Client: The target is proteasome assembly chaperone 3 from Nitrososphaerota: MTDKLVDEILSLNDELFHLSILKYTNGYLVSVSEGKEPTLGSISLSLKQSNLVNTTIITPSLFSPMVPQLVSELASESSNGIGISSVYLTKDLKPDTVISIIETIKSHLKKL

The starting minibinder is: GYTQEEFVEIAKEQYKEFKKENGRPPTNEEFIEILSPAVEYLDEPPKTEEEAGKVVLRIIVKALISGEVKFKKN

In silico complex, binder last:
Amino acid sequence: MTDKLVDEILSLNDELFHLSILKYTNGYLVSVSEGKEPTLGSISLSLKQSNLVNTTIITPSLFSPMVPQLVSELASESSNGIGISSVYLTKDLKPDTVISIIETIKSHLKKL
Amino acid sequence: GYTQEEFVEIAKEQYKEFKKENGRPPTNEEFIEILSPAVEYLDEPPKTEEEAGKVVLRIIVKALISGEVKFKKN
Repeated sequence: MTDKLVDEILSLNDELFHLSILKYTNGYLVSVSEGKEPTLGSISLSLKQSNLVNTTIITPSLFSPMVPQLVSELASESSNGIGISSVYLTKDLKPDTVISIIETIKSHLKKL
Repeated sequence: GYTQEEFVEIAKEQYKEFKKENGRPPTNEEFIEILSPAVEYLDEPPKTEEEAGKVVLRIIVKALISGEVKFKKN
């Protein structure tokens, strides 16, 4: 059986993040928040149509602006549908932290 | 030069070659070092070192999204 909801706290490179993933019949909503609490942040939307993923920035991020885009792209690719991301950050993330967040999300999406 | 899409394919090839040669996947730092020199050959090469780092990170993440690259687990 696979979980339809992810809600956990990640400790990555001595920083805490709240990760939330909601599964919909046609996509995923993925929330990443600095800290322990879920907080809405910068929002991106990705749509997969045929073999192409198109990404739209809804609310641009001041910090690590590629991360909301990439999270929504991962969600869209993984669902073969709609990916929506909300990413709340108060500072830029180190490259290793970005990769770890993406790997963690991908691991969960494979189980859902 | 090549497009970023072609660069993603190059990254996948470099990952496979590293695994074959070393018997393990590259670390994040190793993969960044492998790909960093290749950014100069993009059709639109980054003009600053800051931009180059962002391009490399984007390429690594796109390779991860494809499912052909993994760093820590099977």

Consultant: Every structure and outcome here is a computed prediction, with no lab measurement behind it.

Client: If K54I+I65Q were the only difference from the starting binder, would predicted binding remain the same?

Consultant: No, it would fall sharply. Both positions are on the binder's third helix, where K54 rests against target M66 and I65 against target L74 and E77. The mutant has no reliable docked structure. Polar glutamine may suit L74 poorly, but either change could be responsible.

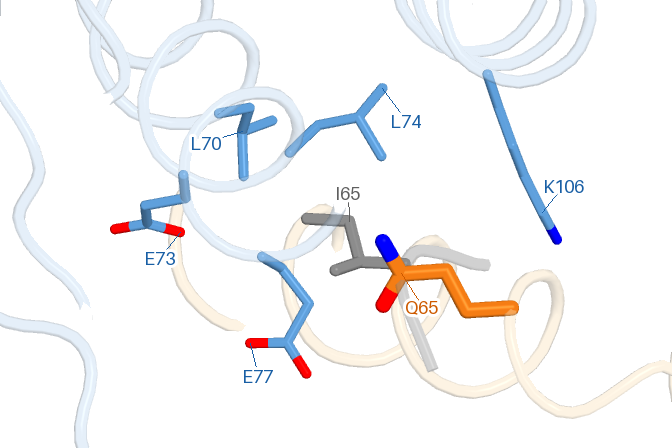
I65Q near target L70, E73, L74 and E77, with the old side chain gray, the new one orange and target residues blue. Dashes in these pictures mark polar contacts in a single prediction; some don't hold up in repeat predictions, and the text doesn't count them.

Client: How does I32N+L57M+K70Y+F71A affect the predicted favourability of binding?

Consultant: It goes down. On the binder's third helix, methionine keeps L57's contacts with target M66, P95, V98 and I99. In its tail loop, Y70 replaces a like-charge pairing with packing against target K106 and K110. But A71 gives up F71's hold on target I99 and E103, and on the second helix N32 loses a faint touch on target P95. Those losses may outweigh the gain.

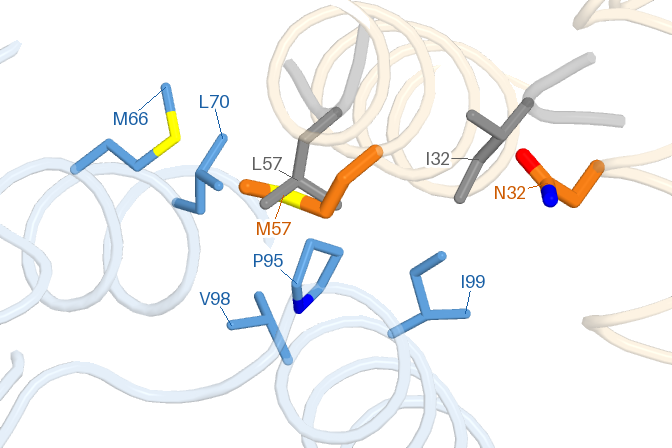
L57M and I32N, with target M66, P95, V98 and I99.

Client: Is predicted binding better after L57Y?

Consultant: No, it's much worse, with no dependable binding arrangement. Binder L57 sits among the nonpolar target residues M66, P95, V98 and I99. A rigid tyrosine ring is probably too bulky there.

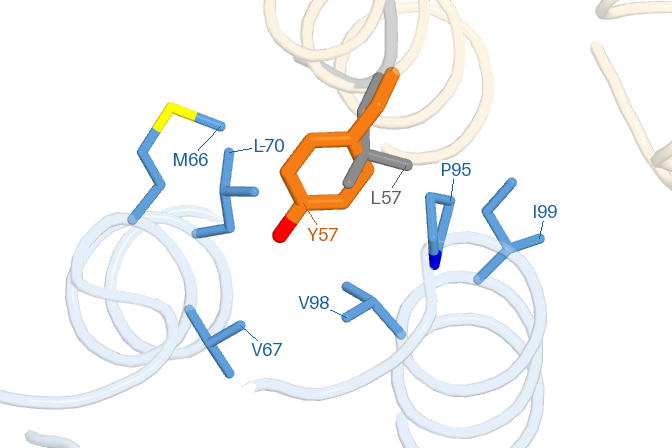
L57Y among target M66, P95, V98 and I99.

Client: With L57W+R58T+I60F+F71Y, would predicted binding stay the same?

Consultant: No, it would drop steeply, and the complex becomes uncertain. Binder L57, I60 and F71 all touch target I99, and all grow larger, while R58, which lies against target M66, is shortened. Crowding is plausible, though I can't assign it to one change.

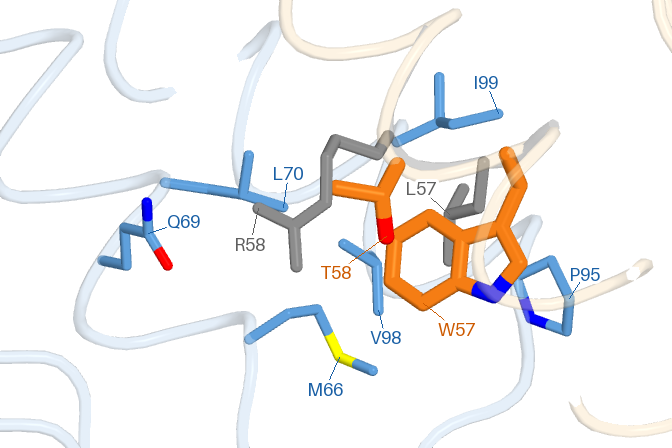
L57W and R58T near target M66, Q69 and I99.

Client: What does R58Q+I65R+K70D+F71S do to the predicted favourability of binding?

Consultant: It falls a long way, leaving no trustworthy placement. Aspartate at binder position 70 could in principle attract target K110. However, the binder's hydrophobic I65 and F71 become charged or polar, and R58 is replaced beside target M66, so lost packing may dominate.

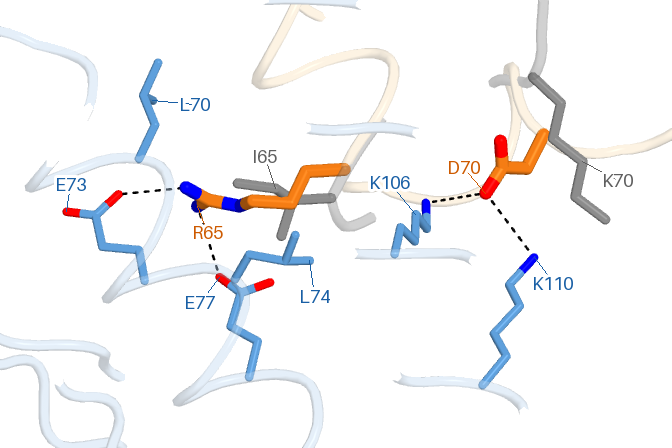
I65R and K70D, with target L74, E77, K106 and K110.

Client: Does K70L improve predicted binding?

Consultant: No, it's about unchanged. Binder K70 sits near the similarly charged target K110. Leucine removes that pairing but finds no stable contact of its own, suggesting that the repulsion costs little. The starting binder remains the parent sequence, the one each mutant is built on.

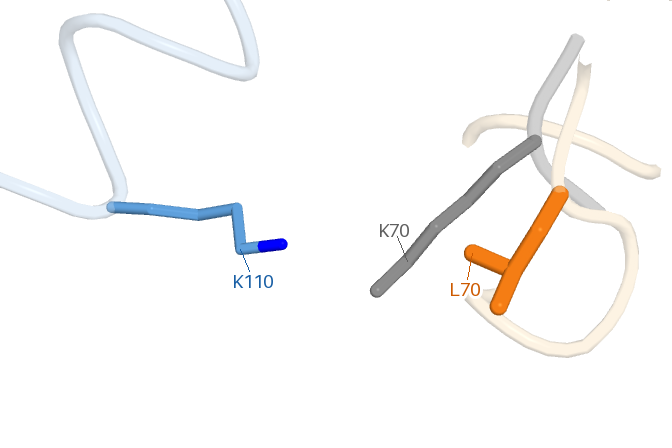
K70L beside target K110.

Client: If N28K were the only change, would predicted binding remain the same?

Consultant: No, it would increase. On the binder's second helix, N28 hydrogen-bonds to target D96 and packs against I99. Lysine keeps that packing, forms salt bridges with target D96 and E103, and hydrogen-bonds to S100. A long, positive side chain appears to suit this acidic stretch. N28K joins the parent sequence.

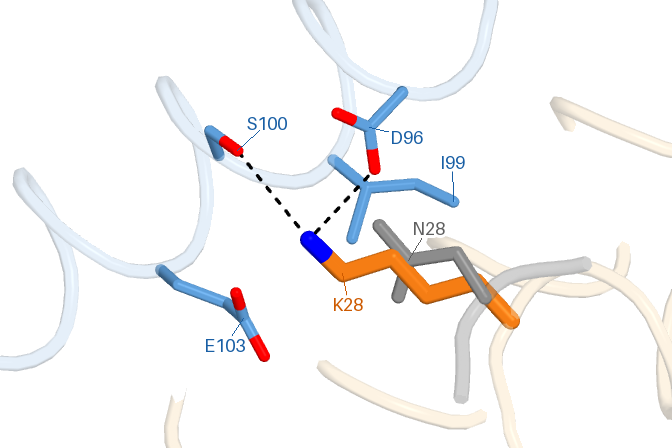
N28K with target D96, I99, S100 and E103.

Client: How is the predicted favourability of binding affected by L57I+I60L+V61P+G67D?

Consultant: It drops greatly, and no convincing complex emerges. Binder V61 packs against target L70 and I102, and proline there could distort the helix that also carries L57 and I60. That is only a suspicion, since both of those change too, as does the loop glycine that grazes target K106.

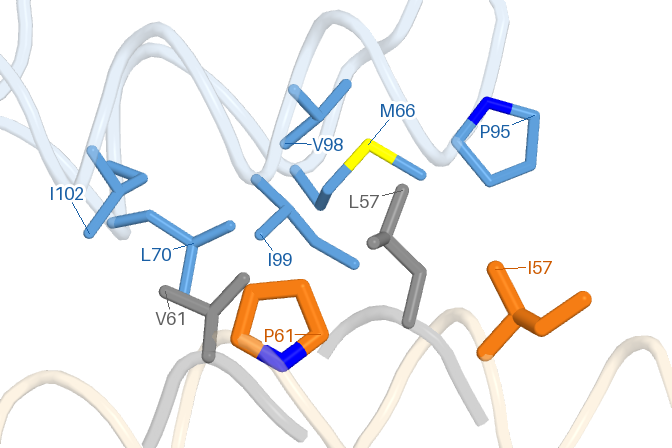
L57I and V61P near target M66, L70, I99 and I102.

Client: Is binding expected to be better after I32L+K54V+G67N+F71Y?

Consultant: No, it's worse. Binder N67 gains a hydrogen bond to target K106, and Y71 lies against target I99 as phenylalanine does. But V54 loses the salt bridge that K54 makes to target D92 in the current parent sequence, and L32 has no lasting contact. Binder K28 also loses target E103. The missing salt bridges may explain the decline.

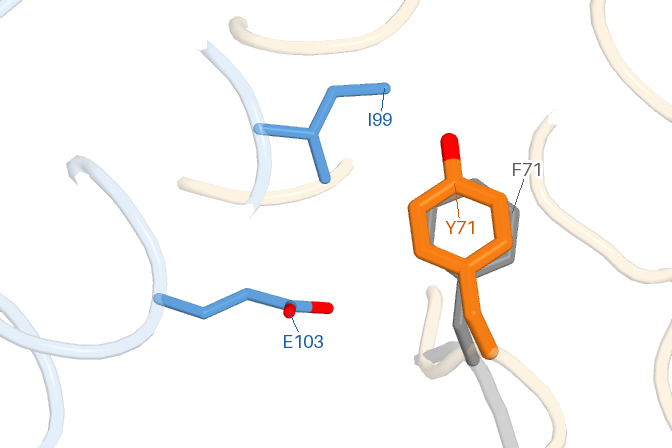
F71Y beside target I99 and E103.

Client: Would predicted binding stay the same with I65V alone?

Consultant: No, it would decrease greatly. In the parent sequence, binder I65 lies against target E73, L74 and E77. Valine, one carbon smaller, keeps L74 and E77 but no longer reaches E73. Reach seems to matter, although that modest loss doesn't fully explain so large a fall.

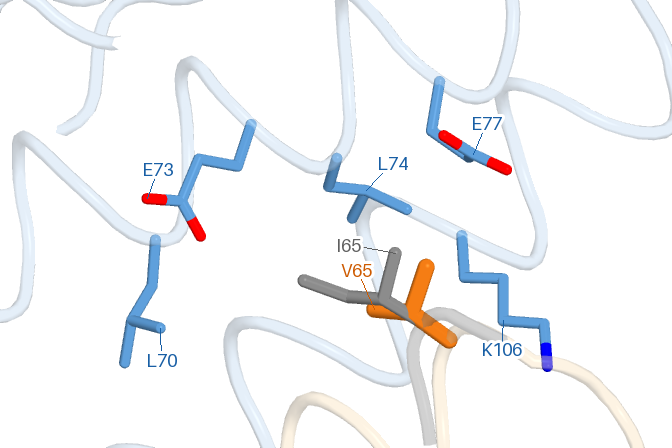
I65V with target E73, L74 and E77.

Client: How does K62Y affect the predicted favourability of binding?

Consultant: It goes down. K62, on the binder's third helix, forms a salt bridge with target E73. Tyrosine hydrogen-bonds to E73 and packs against it and target L70, while binder K28's bridge to target E103 disappears. The neutral ring seems a poor exchange for a complementary charge.

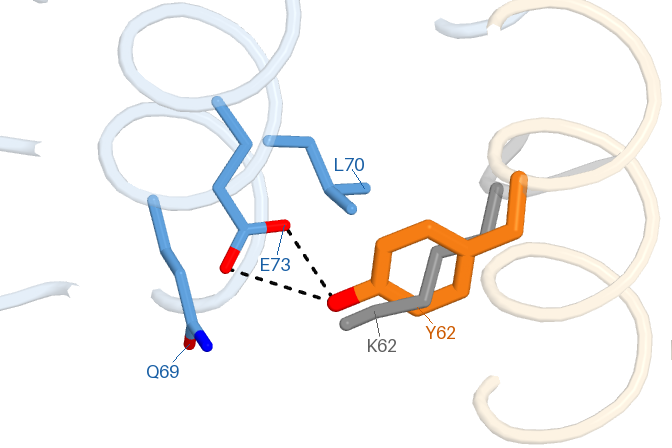
K62Y near target Q69, L70 and E73.

Client: Is predicted binding better after L57T, or not?

Consultant: Better, yes. Threonine keeps target M66, P95 and V98 but lets go of I99, while binder I32 now settles against target D96 and I99. The gain comes even though binder K28 loses its salt bridges. Given the tyrosine result, a smaller residue may let the helices seat more comfortably. L57T is carried forward.

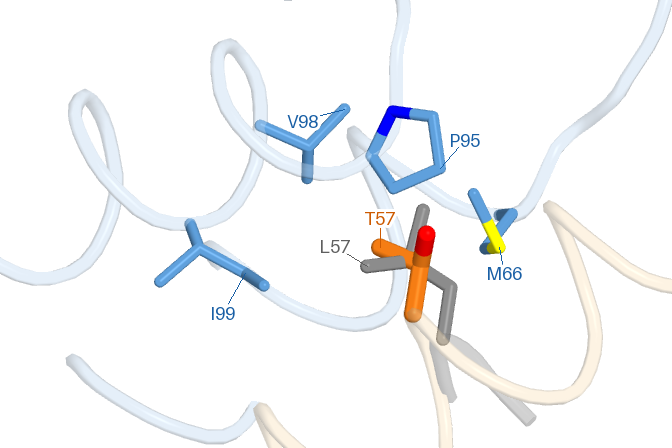
L57T among target M66, P95, V98 and I99.

Client: If V39L+E50R+G53N+I65M were the only difference from the parent sequence, would predicted binding remain the same?

Consultant: No, it would increase. On the binder's third helix, R50 turns a like-charge pairing with target D92 into a salt bridge, displacing binder K54 as its partner. N53 packs against target P95, which glycine only brushes, and M65 keeps target E73 and L74 but not E77. Position 39, on the second helix, has no steady contact either way. The charge reversal is an appealing explanation, but it isn't isolated. All four changes enter the parent sequence.

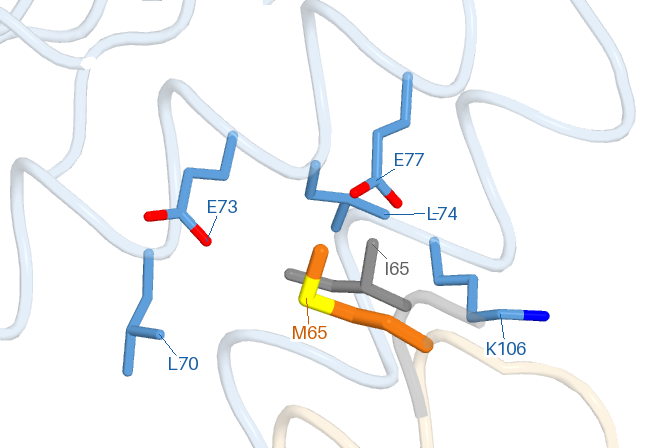
I65M with target E73, L74 and E77.

Client: What happens to the predicted favourability of binding with K54F+F71L?

Consultant: It goes up. Binder K54 now touches target S64 and M66, and phenylalanine extends that to P65 and D92. L71 only skims target I99 and E103, whereas F71 packs against I99. The ring's broader coverage at position 54 plausibly drives the gain, though the changes come together. Both are kept.

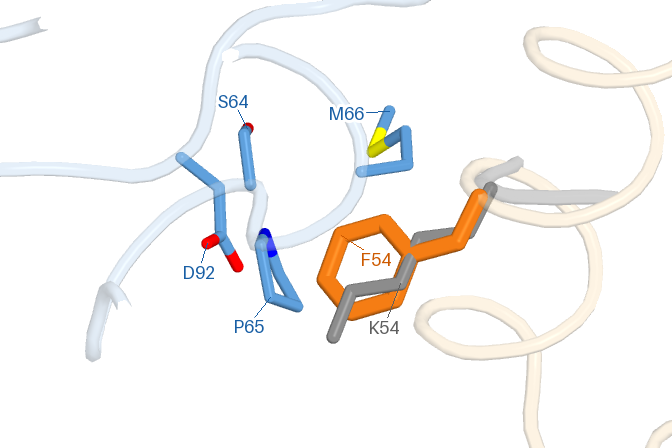
K54F against target S64, P65, M66 and D92.

Client: Does predicted binding improve after I32N+F54Y+R58G+I60N?

Consultant: No, it's far worse. Binder Y54 keeps the ring's contacts and adds a hydrogen bond to target D92. However, N32 loses target D96 and I99, N60 loses I99, and G58 gives up arginine's hydrogen bond to target Q69. The salt bridge from binder K62 to target E73 also goes. Stripping hydrophobic cover from I99 probably hurts, and glycine may loosen the helix.

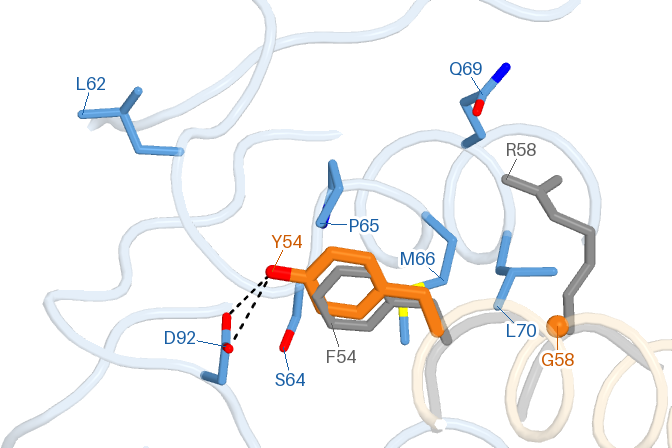
F54Y and R58G near target P65, M66, Q69 and D92.

Client: With just E44N, would predicted binding remain the same?

Consultant: Yes, essentially. Position 44 is in a binder loop, and neither residue makes a steady contact with the target. The parent sequence keeps glutamate.

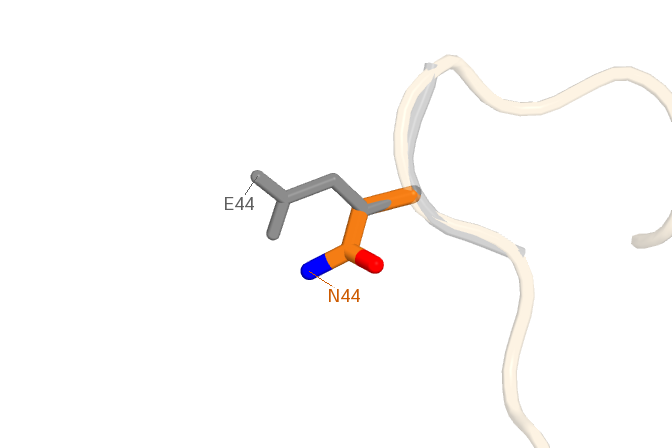
E44N, with no target residue close enough to be drawn.

Client: How is the predicted favourability of binding affected by K28L+R50E+F54V+K62R?

Consultant: It goes down heavily. Binder L28 still packs against target D96 and I99, and R62 preserves the salt bridge to target E73. But E50 puts a negative charge beside target D92, losing both that salt bridge and a hydrogen bond to the backbone of target L62. V54 retains only target M66. The weakened grip on this loop region is the likeliest cause.

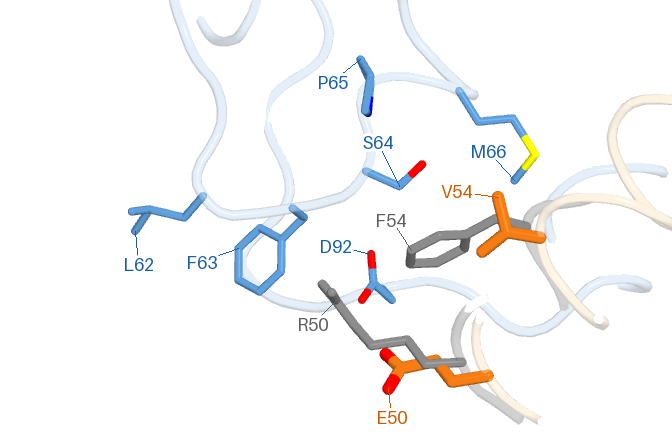
F54V and R50E with target L62, P65, M66 and D92.

Client: Is predicted binding better after K28S+F54W+T57Y+V61M, or not?

Consultant: It's much worse, and the binder shifts position. Its Y57 adds target L70 and I99, S28 hydrogen-bonds to target D96, and M61 keeps valine's partners. Yet W54 leaves target S64, P65 and D92 to lie on M66 and Q69, and binder R50 loses target D92 and L62. The larger side chains may push the helix out of place, consistent with L57Y alone.

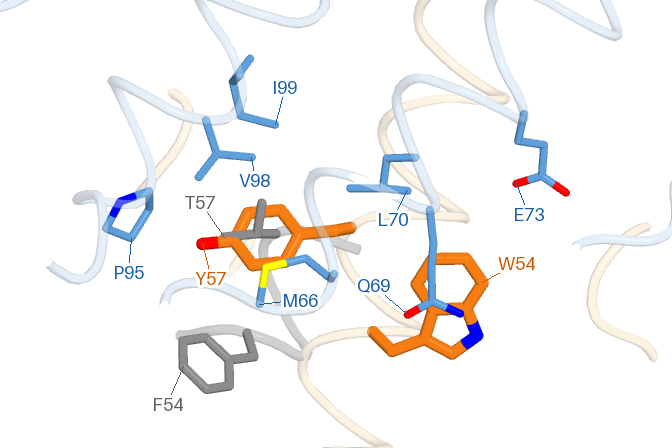
T57Y and F54W near target M66, Q69, L70 and I99.

Client: Which design comes out best overall?

Consultant: The one carrying N28K+V39L+E50R+G53N+K54F+L57T+I65M+F71L. It is predicted to bind far better than the starting binder, with a confidently modelled interface.

Its sequence is: GYTQEEFVEIAKEQYKEFKKENGRPPTKEEFIEILSPALEYLDEPPKTEREANFVVTRIIVKALMSGEVKLKKN

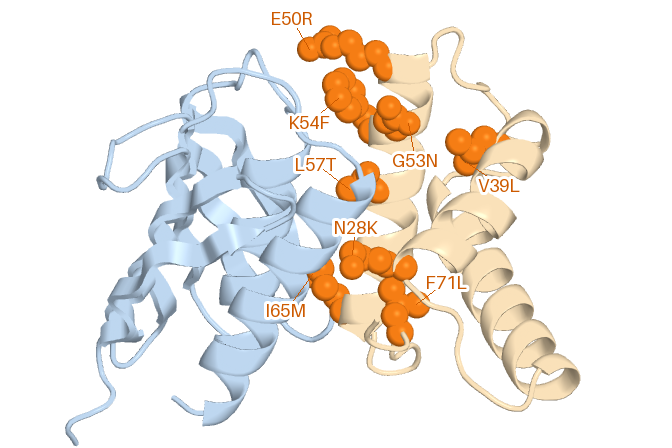
The final complex, with the target pale blue, the binder pale orange and side chains that differ from the start as orange spheres.

Client: What does this target want from a binder?

Consultant: The predictions favor a helix laid along the target's hydrophobic patch of M66, L70, L74, P95, V98, I99 and I102. On the binder, that means compact threonine at 57, valine at 61, hydrophobic residues at 32 and 60 to cover target I99, and isoleucine or methionine at 65 to reach target E73 and L74. The best design also lays phenylalanine 54 across target S64 to M66.

Around that patch, they favor positive binder residues facing target acids: R50 at D92, K62 at E73 and K28 near D96, although K28's salt bridges don't persist. Single changes support the lysines, while R50, F54 and the other preferences mostly rest on combined changes. Binder positions 44 and 70 tolerate the single changes tried.

The predictions argue against a large ring at binder position 57, valine at 65 and tyrosine at 62. Less directly, they disfavor an acid at 50, polar replacements for the hydrophobic contacts around target I99 and L74, and proline or glycine within the contacting helix.